Engineer: A helical tyrosine sits beside a cluster of leucines on our target, a DUF7674 domain-containing protein from Hymenobacter.

The target sequence is: MISPTHVKEFLVSHFPELAPELNVPENQHSLPRQLRIFAVFTQQAAEEGSLTTLKECLVVADLLRAEDEQLAHAIQNTYLRGLHFKQNAYSAQLARLLMPTQLYAVFARN

The starting nanobody, numbered sequentially rather than by an antibody scheme, is: QVQLVESGGGLVQPGGSLRLSCAASGFTFRIPFTSWVRQAPGEGFEWVSSIFGDGFTTDGDSAKGRFTTSRDDAKNTLYLQMSNLQPEDTGVYYCATVYLDRYGDYEESWGQGTQVTVSS

Predicted complex (target, then binder):
């Protein structure tokens, strides 16, 4: 069970390379800032063609979305809005391929 | 690990038809995602269509109403049936796949392309 106040630790456990940025004082206690950092990291994986990392990011995002309504809202309104997959026709197909079903349903409505 | 070979291109008059093939070989028994992408002379890549592991297809604006994507699982072959071809459809047509390798990593593979030329 992941509370909104423990999202930073959850992200670092899956993506240790995020620890330096997530531990900056301005970010340590801000769920929106943490999710924007995660969205940028996800977008980078997509742009670099790191498809395994991209898939892992999307699975983690879906786990957070499923935890409770506050996290679901934050994933919808902060994380997913930070992804630019709809601006490229091919990357939109990759989103359909790689996103877990319920995450994709939320993404496609935005 | 997955290798793709496109075929079926050629020279055709405006209004004509062609069927492109994309034969897949290698590690996987089923390819979960394959796309047709084309490149006109002097231009970037344009997405044409995709087919997913469940058979669902999505089409780009260039394919809408004129091109049909299908798959023969027994032959590990995808097809692009093109009709009412016009000079602006001229280009090299590639298939590209995303698949899961034996280590669990997502990999991408592209074919060498097949030339389609629409000219009067």
């Amino acid at each position: 069970m992941i509370s909104p106040t423990h999202v930073k630790e959850f992200l670092v456990s899956h993506f240790p390379e995020l620890a330096p940025e997530l531990n900056v004082p301005e970010n340590q206690h801000s769920l929106p800032r943490q999710l924007r950092i995660f969205a940028v990291f996800t977008q980078q994986a997509a742009e670099e063609g790191s498809l395994t990392t991209l898939k892992e990011c999307l699975v983690v995002a879906d786990l957070l979305r499923a935890e409770d309504e506050q996290l679901a809202h934050a994933i919808q309104n902060t994380y997913l809005r930070g992804l630019h997959f709809k601006q490229n026709a091919y990357s939109a197909q990759l989103a359909r391929l790689l996103m877990p079903t319920q995450l994709y349903a939320v993404f496609a409505r935005n | 690990q997955v290798q793709l070979v496109e075929s079926g291109g050629g020279l055709v008059q405006p209004g004509g038809s062609l069927r492109l093939s994309c034969a897949a070989s290698g590690f996987t028994f089923r390819i979960p995602f394959t796309s047709w992408v084309r490149q006109a002379p002097g231009e970037g890549f344009e997405w044409v269509s995709s087919i997913f592991g469940d058979g669902f297809t999505t089409d780009g604006d260039s394919a809408k109403g004129r091109f049909t994507t299908s798959r023969d699982d027994a032959k590990n072959t995808l097809y692009l049936q093109m009709s009412n071809l016009q000079p602006e459809d001229t280009g090299v047509y590639y298939c590209a796949t995303v698949y899961l390798d034996r280590y669990g990593d997502y990999e991408e593979s592209w074919g060498q392309g097949t030339q389609v030329t629409v000219s009067s």

How do they meet?

Analyst: Every structure and every shift in binding here is a computed prediction, with no measurement to confirm it. The binder's Phe33 lies against target Tyr90, Gln93, Leu94 and Leu97. CDR2 reaches target Arg96, and CDR3 covers the area around target Leu51. Each trial is compared with the parent sequence, the best design so far.

Engineer: Does Phe52 to Gln with Tyr106 to Glu retain, exceed or fall short of the parent's binding?

Analyst: It is predicted to fall far short. In the parent, Phe52 rests on target Arg96 and Leu97. Tyr106 lies against target Leu51, Lys55 and Leu98, with a backbone hydrogen bond to Thr52. The variant has no reliable placement, plausibly because smaller polar side chains cannot replace that aromatic packing, though neither substitution can be blamed alone.

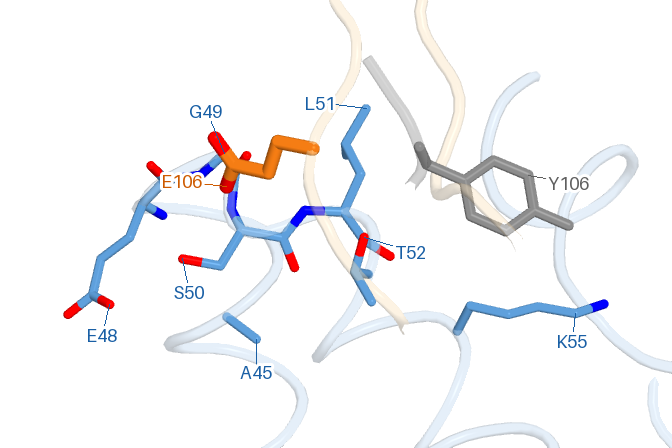
Tyr106 to Glu overlaid on the parent's pose, with the old side chain gray, the new one orange and target residues, including Leu51, Thr52 and Lys55, blue. In every panel, a dashed line is a polar contact in that particular model; the text follows the consensus of the predictions, so the two can differ.

Engineer: Would Phe33 to Val with Glu108 to Leu make binding worse or better?

Analyst: Much worse, as modelled. Valine has less reach than the ring lying between target Tyr90 and Leu97, and leucine cannot make Glu108's hydrogen bond to Tyr90. Either loss could explain why no convincing complex emerges.

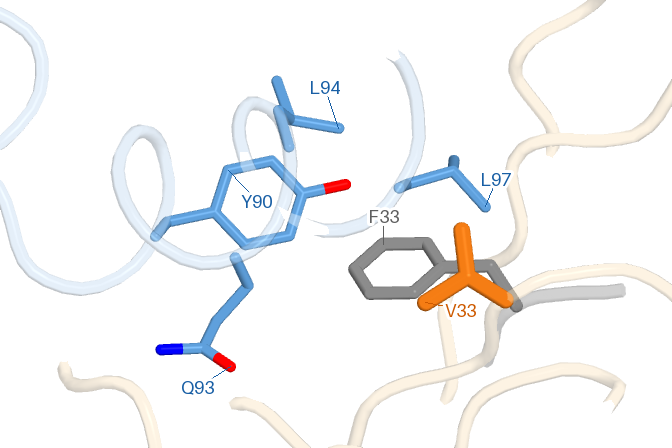
Phe33 to Val overlaid on the parent's pose, with target Tyr90, Gln93, Leu94 and Leu97.

Engineer: Tighter or looser after Glu108 to Asp alone?

Analyst: Far looser, by prediction. Aspartate keeps the charge at this CDR3 position but is one carbon shorter, so it may not reach target Tyr90. The variant's placement is too uncertain to confirm that.

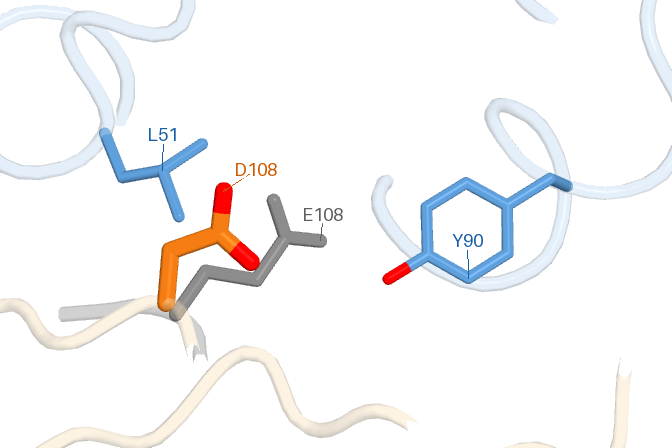
Glu108 to Asp overlaid on the parent's pose, with target Leu51 and Tyr90.

Engineer: Up, down or flat for Val98 to Thr?

Analyst: Predicted binding goes sharply down. Val98 in CDR3 nestles against target Leu51 and Leu97, whereas the variant finds no dependable fit. Threonine has nearly the same shape but trades a methyl for a hydroxyl, which is probably costly to bury between leucines.

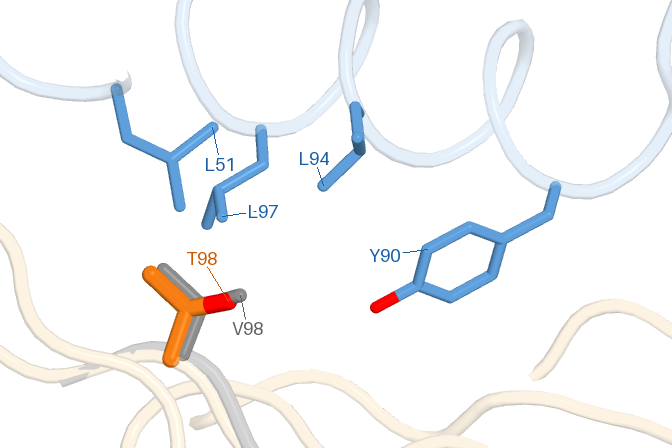
Val98 to Thr overlaid on the parent's pose, with target Leu51, Tyr90, Leu94 and Leu97.

Engineer: How does Phe33 to Met compare with the parent?

Analyst: It exceeds the parent's predicted binding. Methionine at this CDR1 position touches the same target residues: Tyr90, Gln93, Leu94 and Leu97. The contacts alone do not explain the gain, though a flexible hydrophobic chain may fit more comfortably than a rigid ring. Met33 joins the parent sequence.

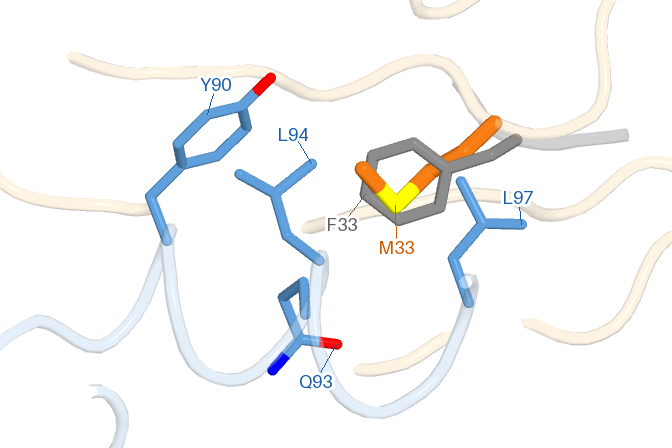
Phe33 to Met, with target Tyr90, Gln93, Leu94 and Leu97.

Engineer: Would Thr58 to Ser make it a worse or better binder?

Analyst: Neither, in the prediction. Both side chains hydrogen bond from CDR2 to target Gln93, so threonine's extra methyl seems to add little. The parent keeps Thr58.

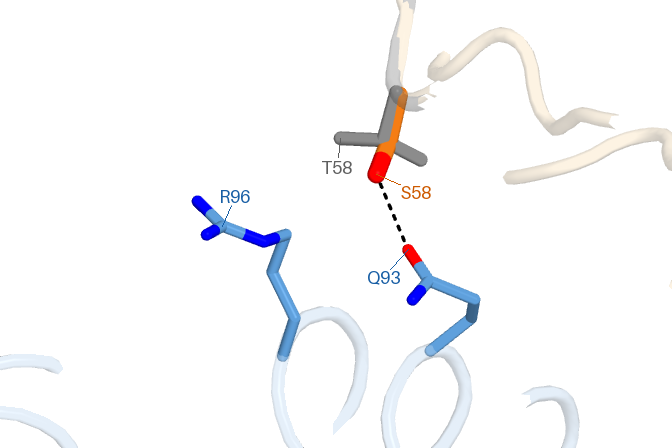
Thr58 to Ser, with target Gln93 and Arg96.

Engineer: Tighter or looser after Phe56 to Arg?

Analyst: Looser, as computed. Phe56 in CDR2 only grazes target Arg96. Arginine puts a second positive charge close to it, and repulsion is the likely cost.

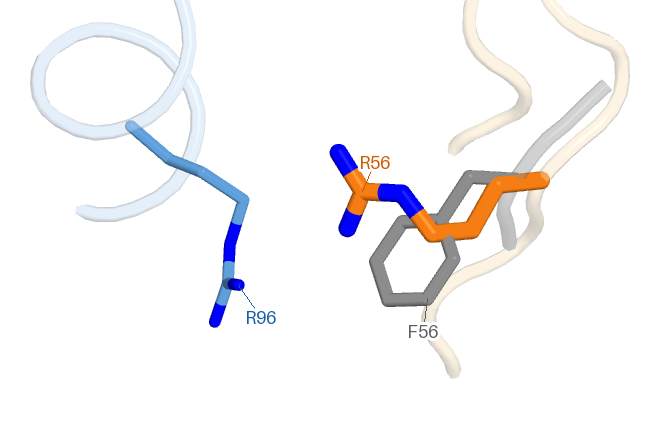
Phe56 to Arg, with target Arg96.

Engineer: And Phe56 to Leu: up, down or flat?

Analyst: Predicted binding is flat. Leucine makes no lasting target contact, while binder Trp47 gains packing against target Asn88 and binder Asp61 gains a backbone hydrogen bond to it. The ring appears dispensable, which supports charge as arginine's problem. Phe56 stays.

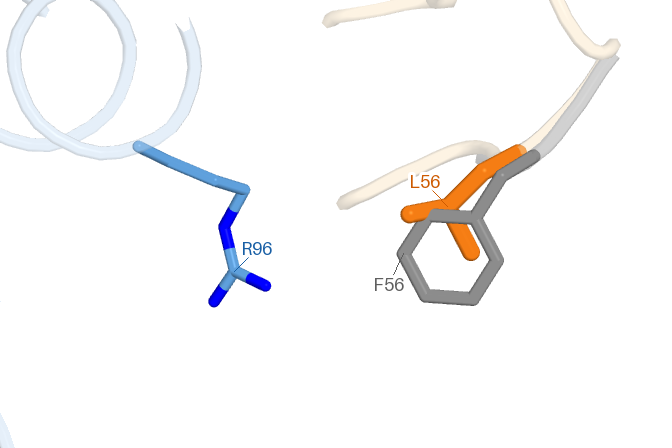
Phe56 to Leu, with target Arg96.

Engineer: Does Pro32 to Leu with Glu107 to Lys retain, exceed or fall short of the parent's binding?

Analyst: It is predicted to exceed it. Leu32 in CDR1 sits against target Leu97, as proline does, and binder position 107 only brushes target Leu51 with either charge. Leucine may offer a better hydrophobic fit, but this trial cannot divide the credit. Both substitutions enter the parent sequence.

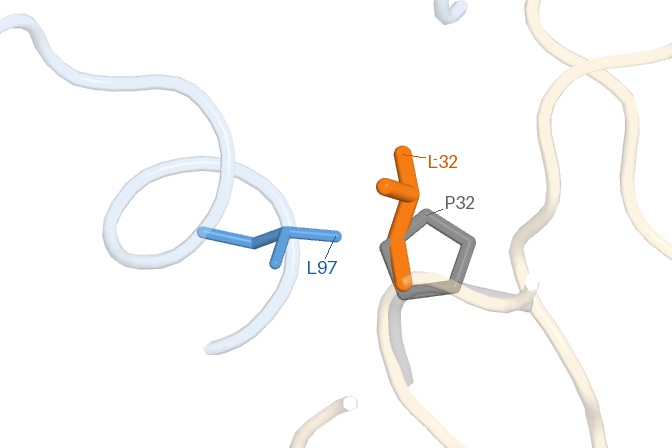
Pro32 to Leu, with target Leu97.

Engineer: Would Leu32 to Phe with Ser50 to Asp be worse or better?

Analyst: Far worse for predicted binding. In the parent, Leu32 meets target Leu97, and Ser50 in CDR2 lightly touches target Gln93. The variant cannot be placed with confidence. The ring may be too bulky, the carboxylate may be partly buried without a partner, or both.

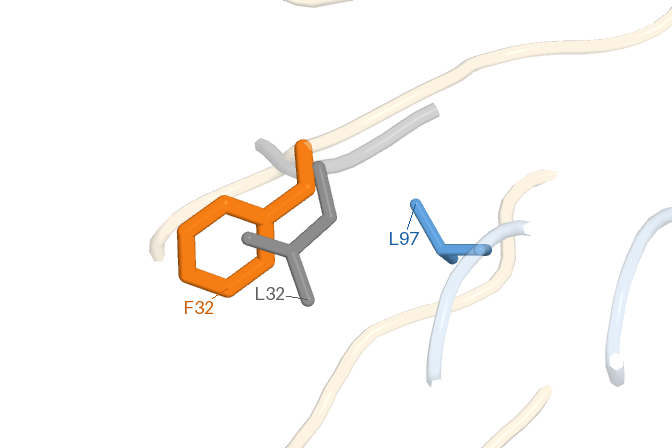
Leu32 to Phe overlaid on the parent's pose, with target Leu97.

Engineer: Tighter or looser after Gly53 to Arg with Thr58 to Ser?

Analyst: Neither, really, as modelled. Position 53 in CDR2 has no consistent target contact either way. Thr58 only skims target Gln93 and Arg96 in this parent, and serine makes a hydrogen bond to Gln93, but binder Trp110 loses its packing on target Tyr90. These changes may offset each other, and neither substitution is kept.

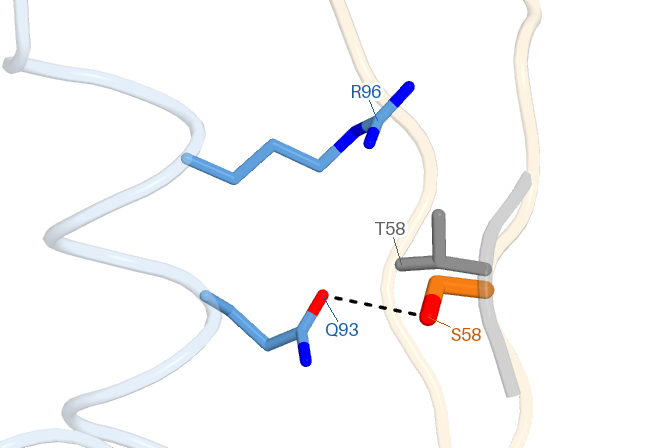
Thr58 to Ser, with target Gln93 and Arg96.

Engineer: Up, down or flat for Met33 to Lys with Tyr106 to Trp?

Analyst: Steeply down, by prediction. Met33 now lies against target Gln93 and Leu97, and Tyr106 against target Leu51, Lys55 and Leu98. The variant yields no trustworthy arrangement. Lysine could bury a charge and tryptophan could crowd its neighbours, but their effects are not separated.

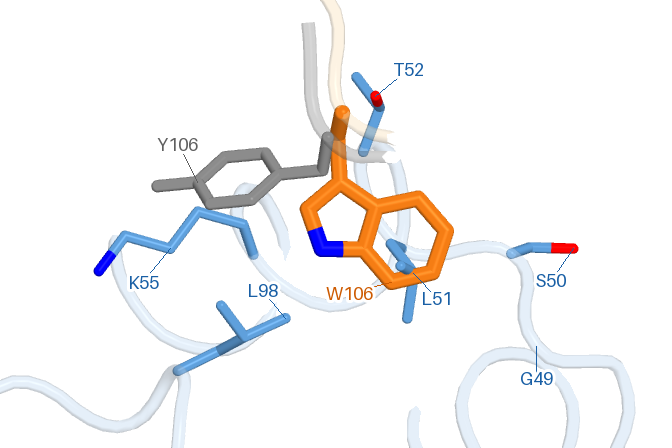
Tyr106 to Trp overlaid on the parent's pose, with target Leu51, Thr52, Lys55 and Leu98.

Engineer: How does Thr34 to Lys compare with the parent?

Analyst: It retains about the same computed binding. Although next to Met33 in CDR1, neither residue engages the target steadily, which probably explains why a charge is tolerated. Thr34 stays.

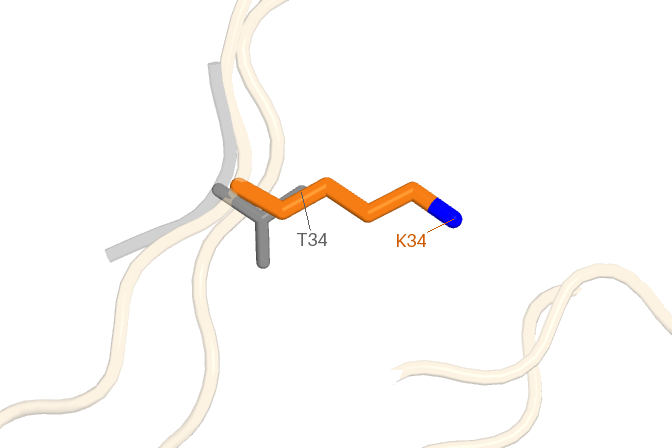
Thr34 to Lys, with no target residue near enough to draw.

Engineer: Would Phe29 to Gly make binding worse or better?

Analyst: Neither, according to the prediction. This CDR1 position has no stable target contact before or after, so removing the ring seems to cost the interface little. The parent keeps Phe29.

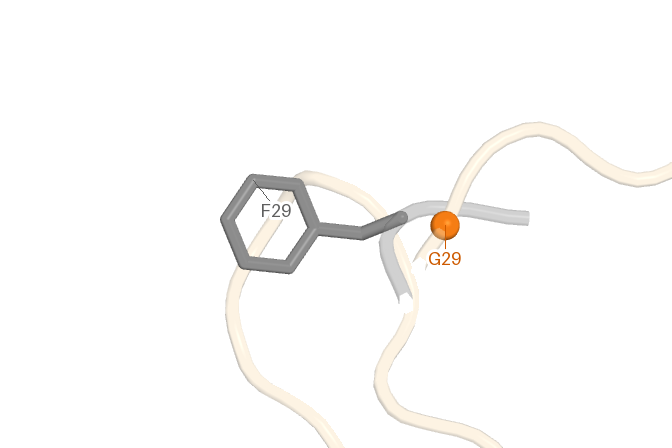
Phe29 to Gly, with no target residue near enough to draw.

Engineer: Tighter or looser after Leu32 to Ala?

Analyst: Much looser, as modelled. Alanine loses leucine's contact with target Leu97, and binder Ser35, Glu108 and Trp110 all stop packing against target Tyr90. That suggests Leu32 helps seat the wider interface.

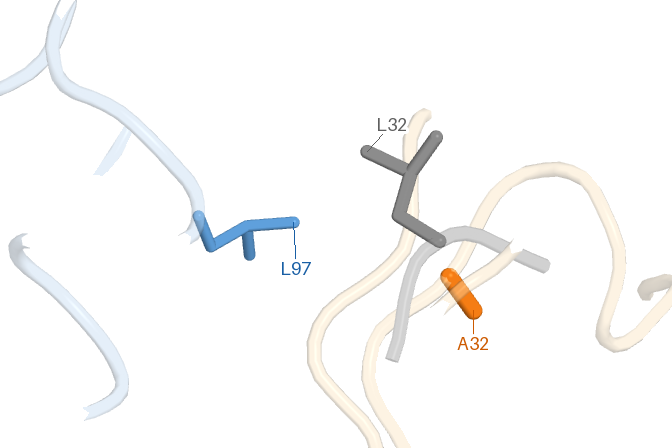
Leu32 to Ala, with target Leu97.

Engineer: Up, down or flat for Leu32 to Ile?

Analyst: Predicted binding goes down. Isoleucine still meets target Leu97, and binder Phe45 gains a backbone-to-backbone hydrogen bond with target Tyr90. However, binder Met33 loses its packing on target Gln93, as does binder Ser35 on Tyr90. Branching nearer the backbone may shift how CDR1 sits.

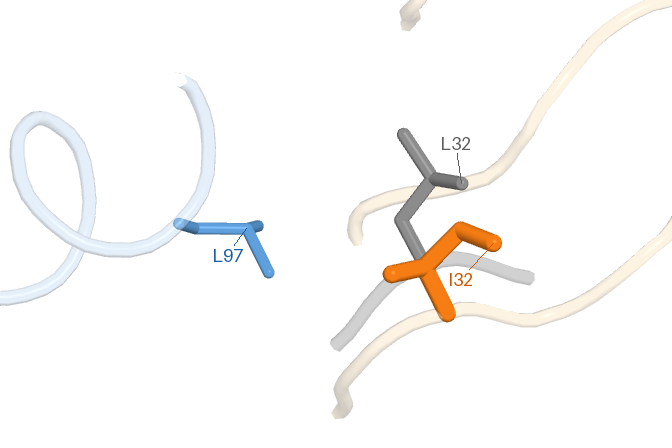
Leu32 to Ile, with target Leu97.

Engineer: Which design is best overall?

Analyst: The one carrying Pro32 to Leu, Phe33 to Met and Glu107 to Lys. It is predicted to bind far better than the start, with moderate confidence in its modelled interface.

Its sequence is: QVQLVESGGGLVQPGGSLRLSCAASGFTFRILMTSWVRQAPGEGFEWVSSIFGDGFTTDGDSAKGRFTTSRDDAKNTLYLQMSNLQPEDTGVYYCATVYLDRYGDYKESWGQGTQVTVSS

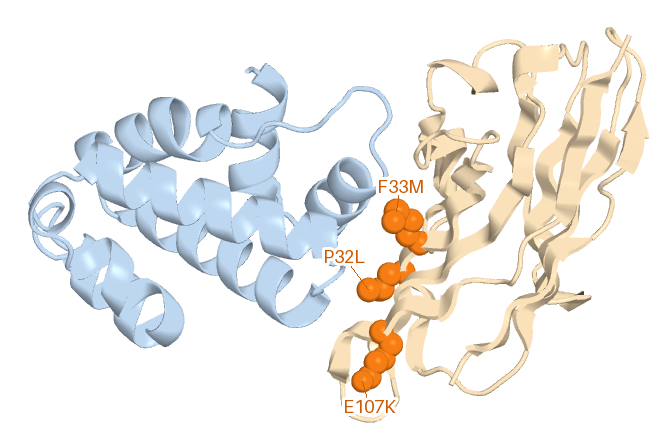
The whole final complex, with the target pale blue, the binder pale orange and side chains that differ from the start as orange spheres.

Engineer: What does this target want from a binder?

Analyst: The predictions favor closely fitted hydrophobic side chains around target Leu97 and Leu51. On the binder, that means leucine over isoleucine or alanine at 32, methionine over phenylalanine at 33, and valine over threonine at 98. Binder Phe52 and Tyr106 appear worth keeping, though their replacements come only in paired substitutions.

At target Tyr90, the predictions favor the full reach of binder Glu108, with Ser35, Val37, Trp47 and Trp110 packed around that tyrosine. Binder Trp47 and Asp61 also hydrogen bond to the target loop at Asn88.

Binder positions 29, 34 and 53 tolerate the substitutions tried, and 58 accepts serine or threonine. The predictions argue against positive charge beside target Arg96, polar groups among the target's leucines, and shorter side chains at binder positions 32 and 108.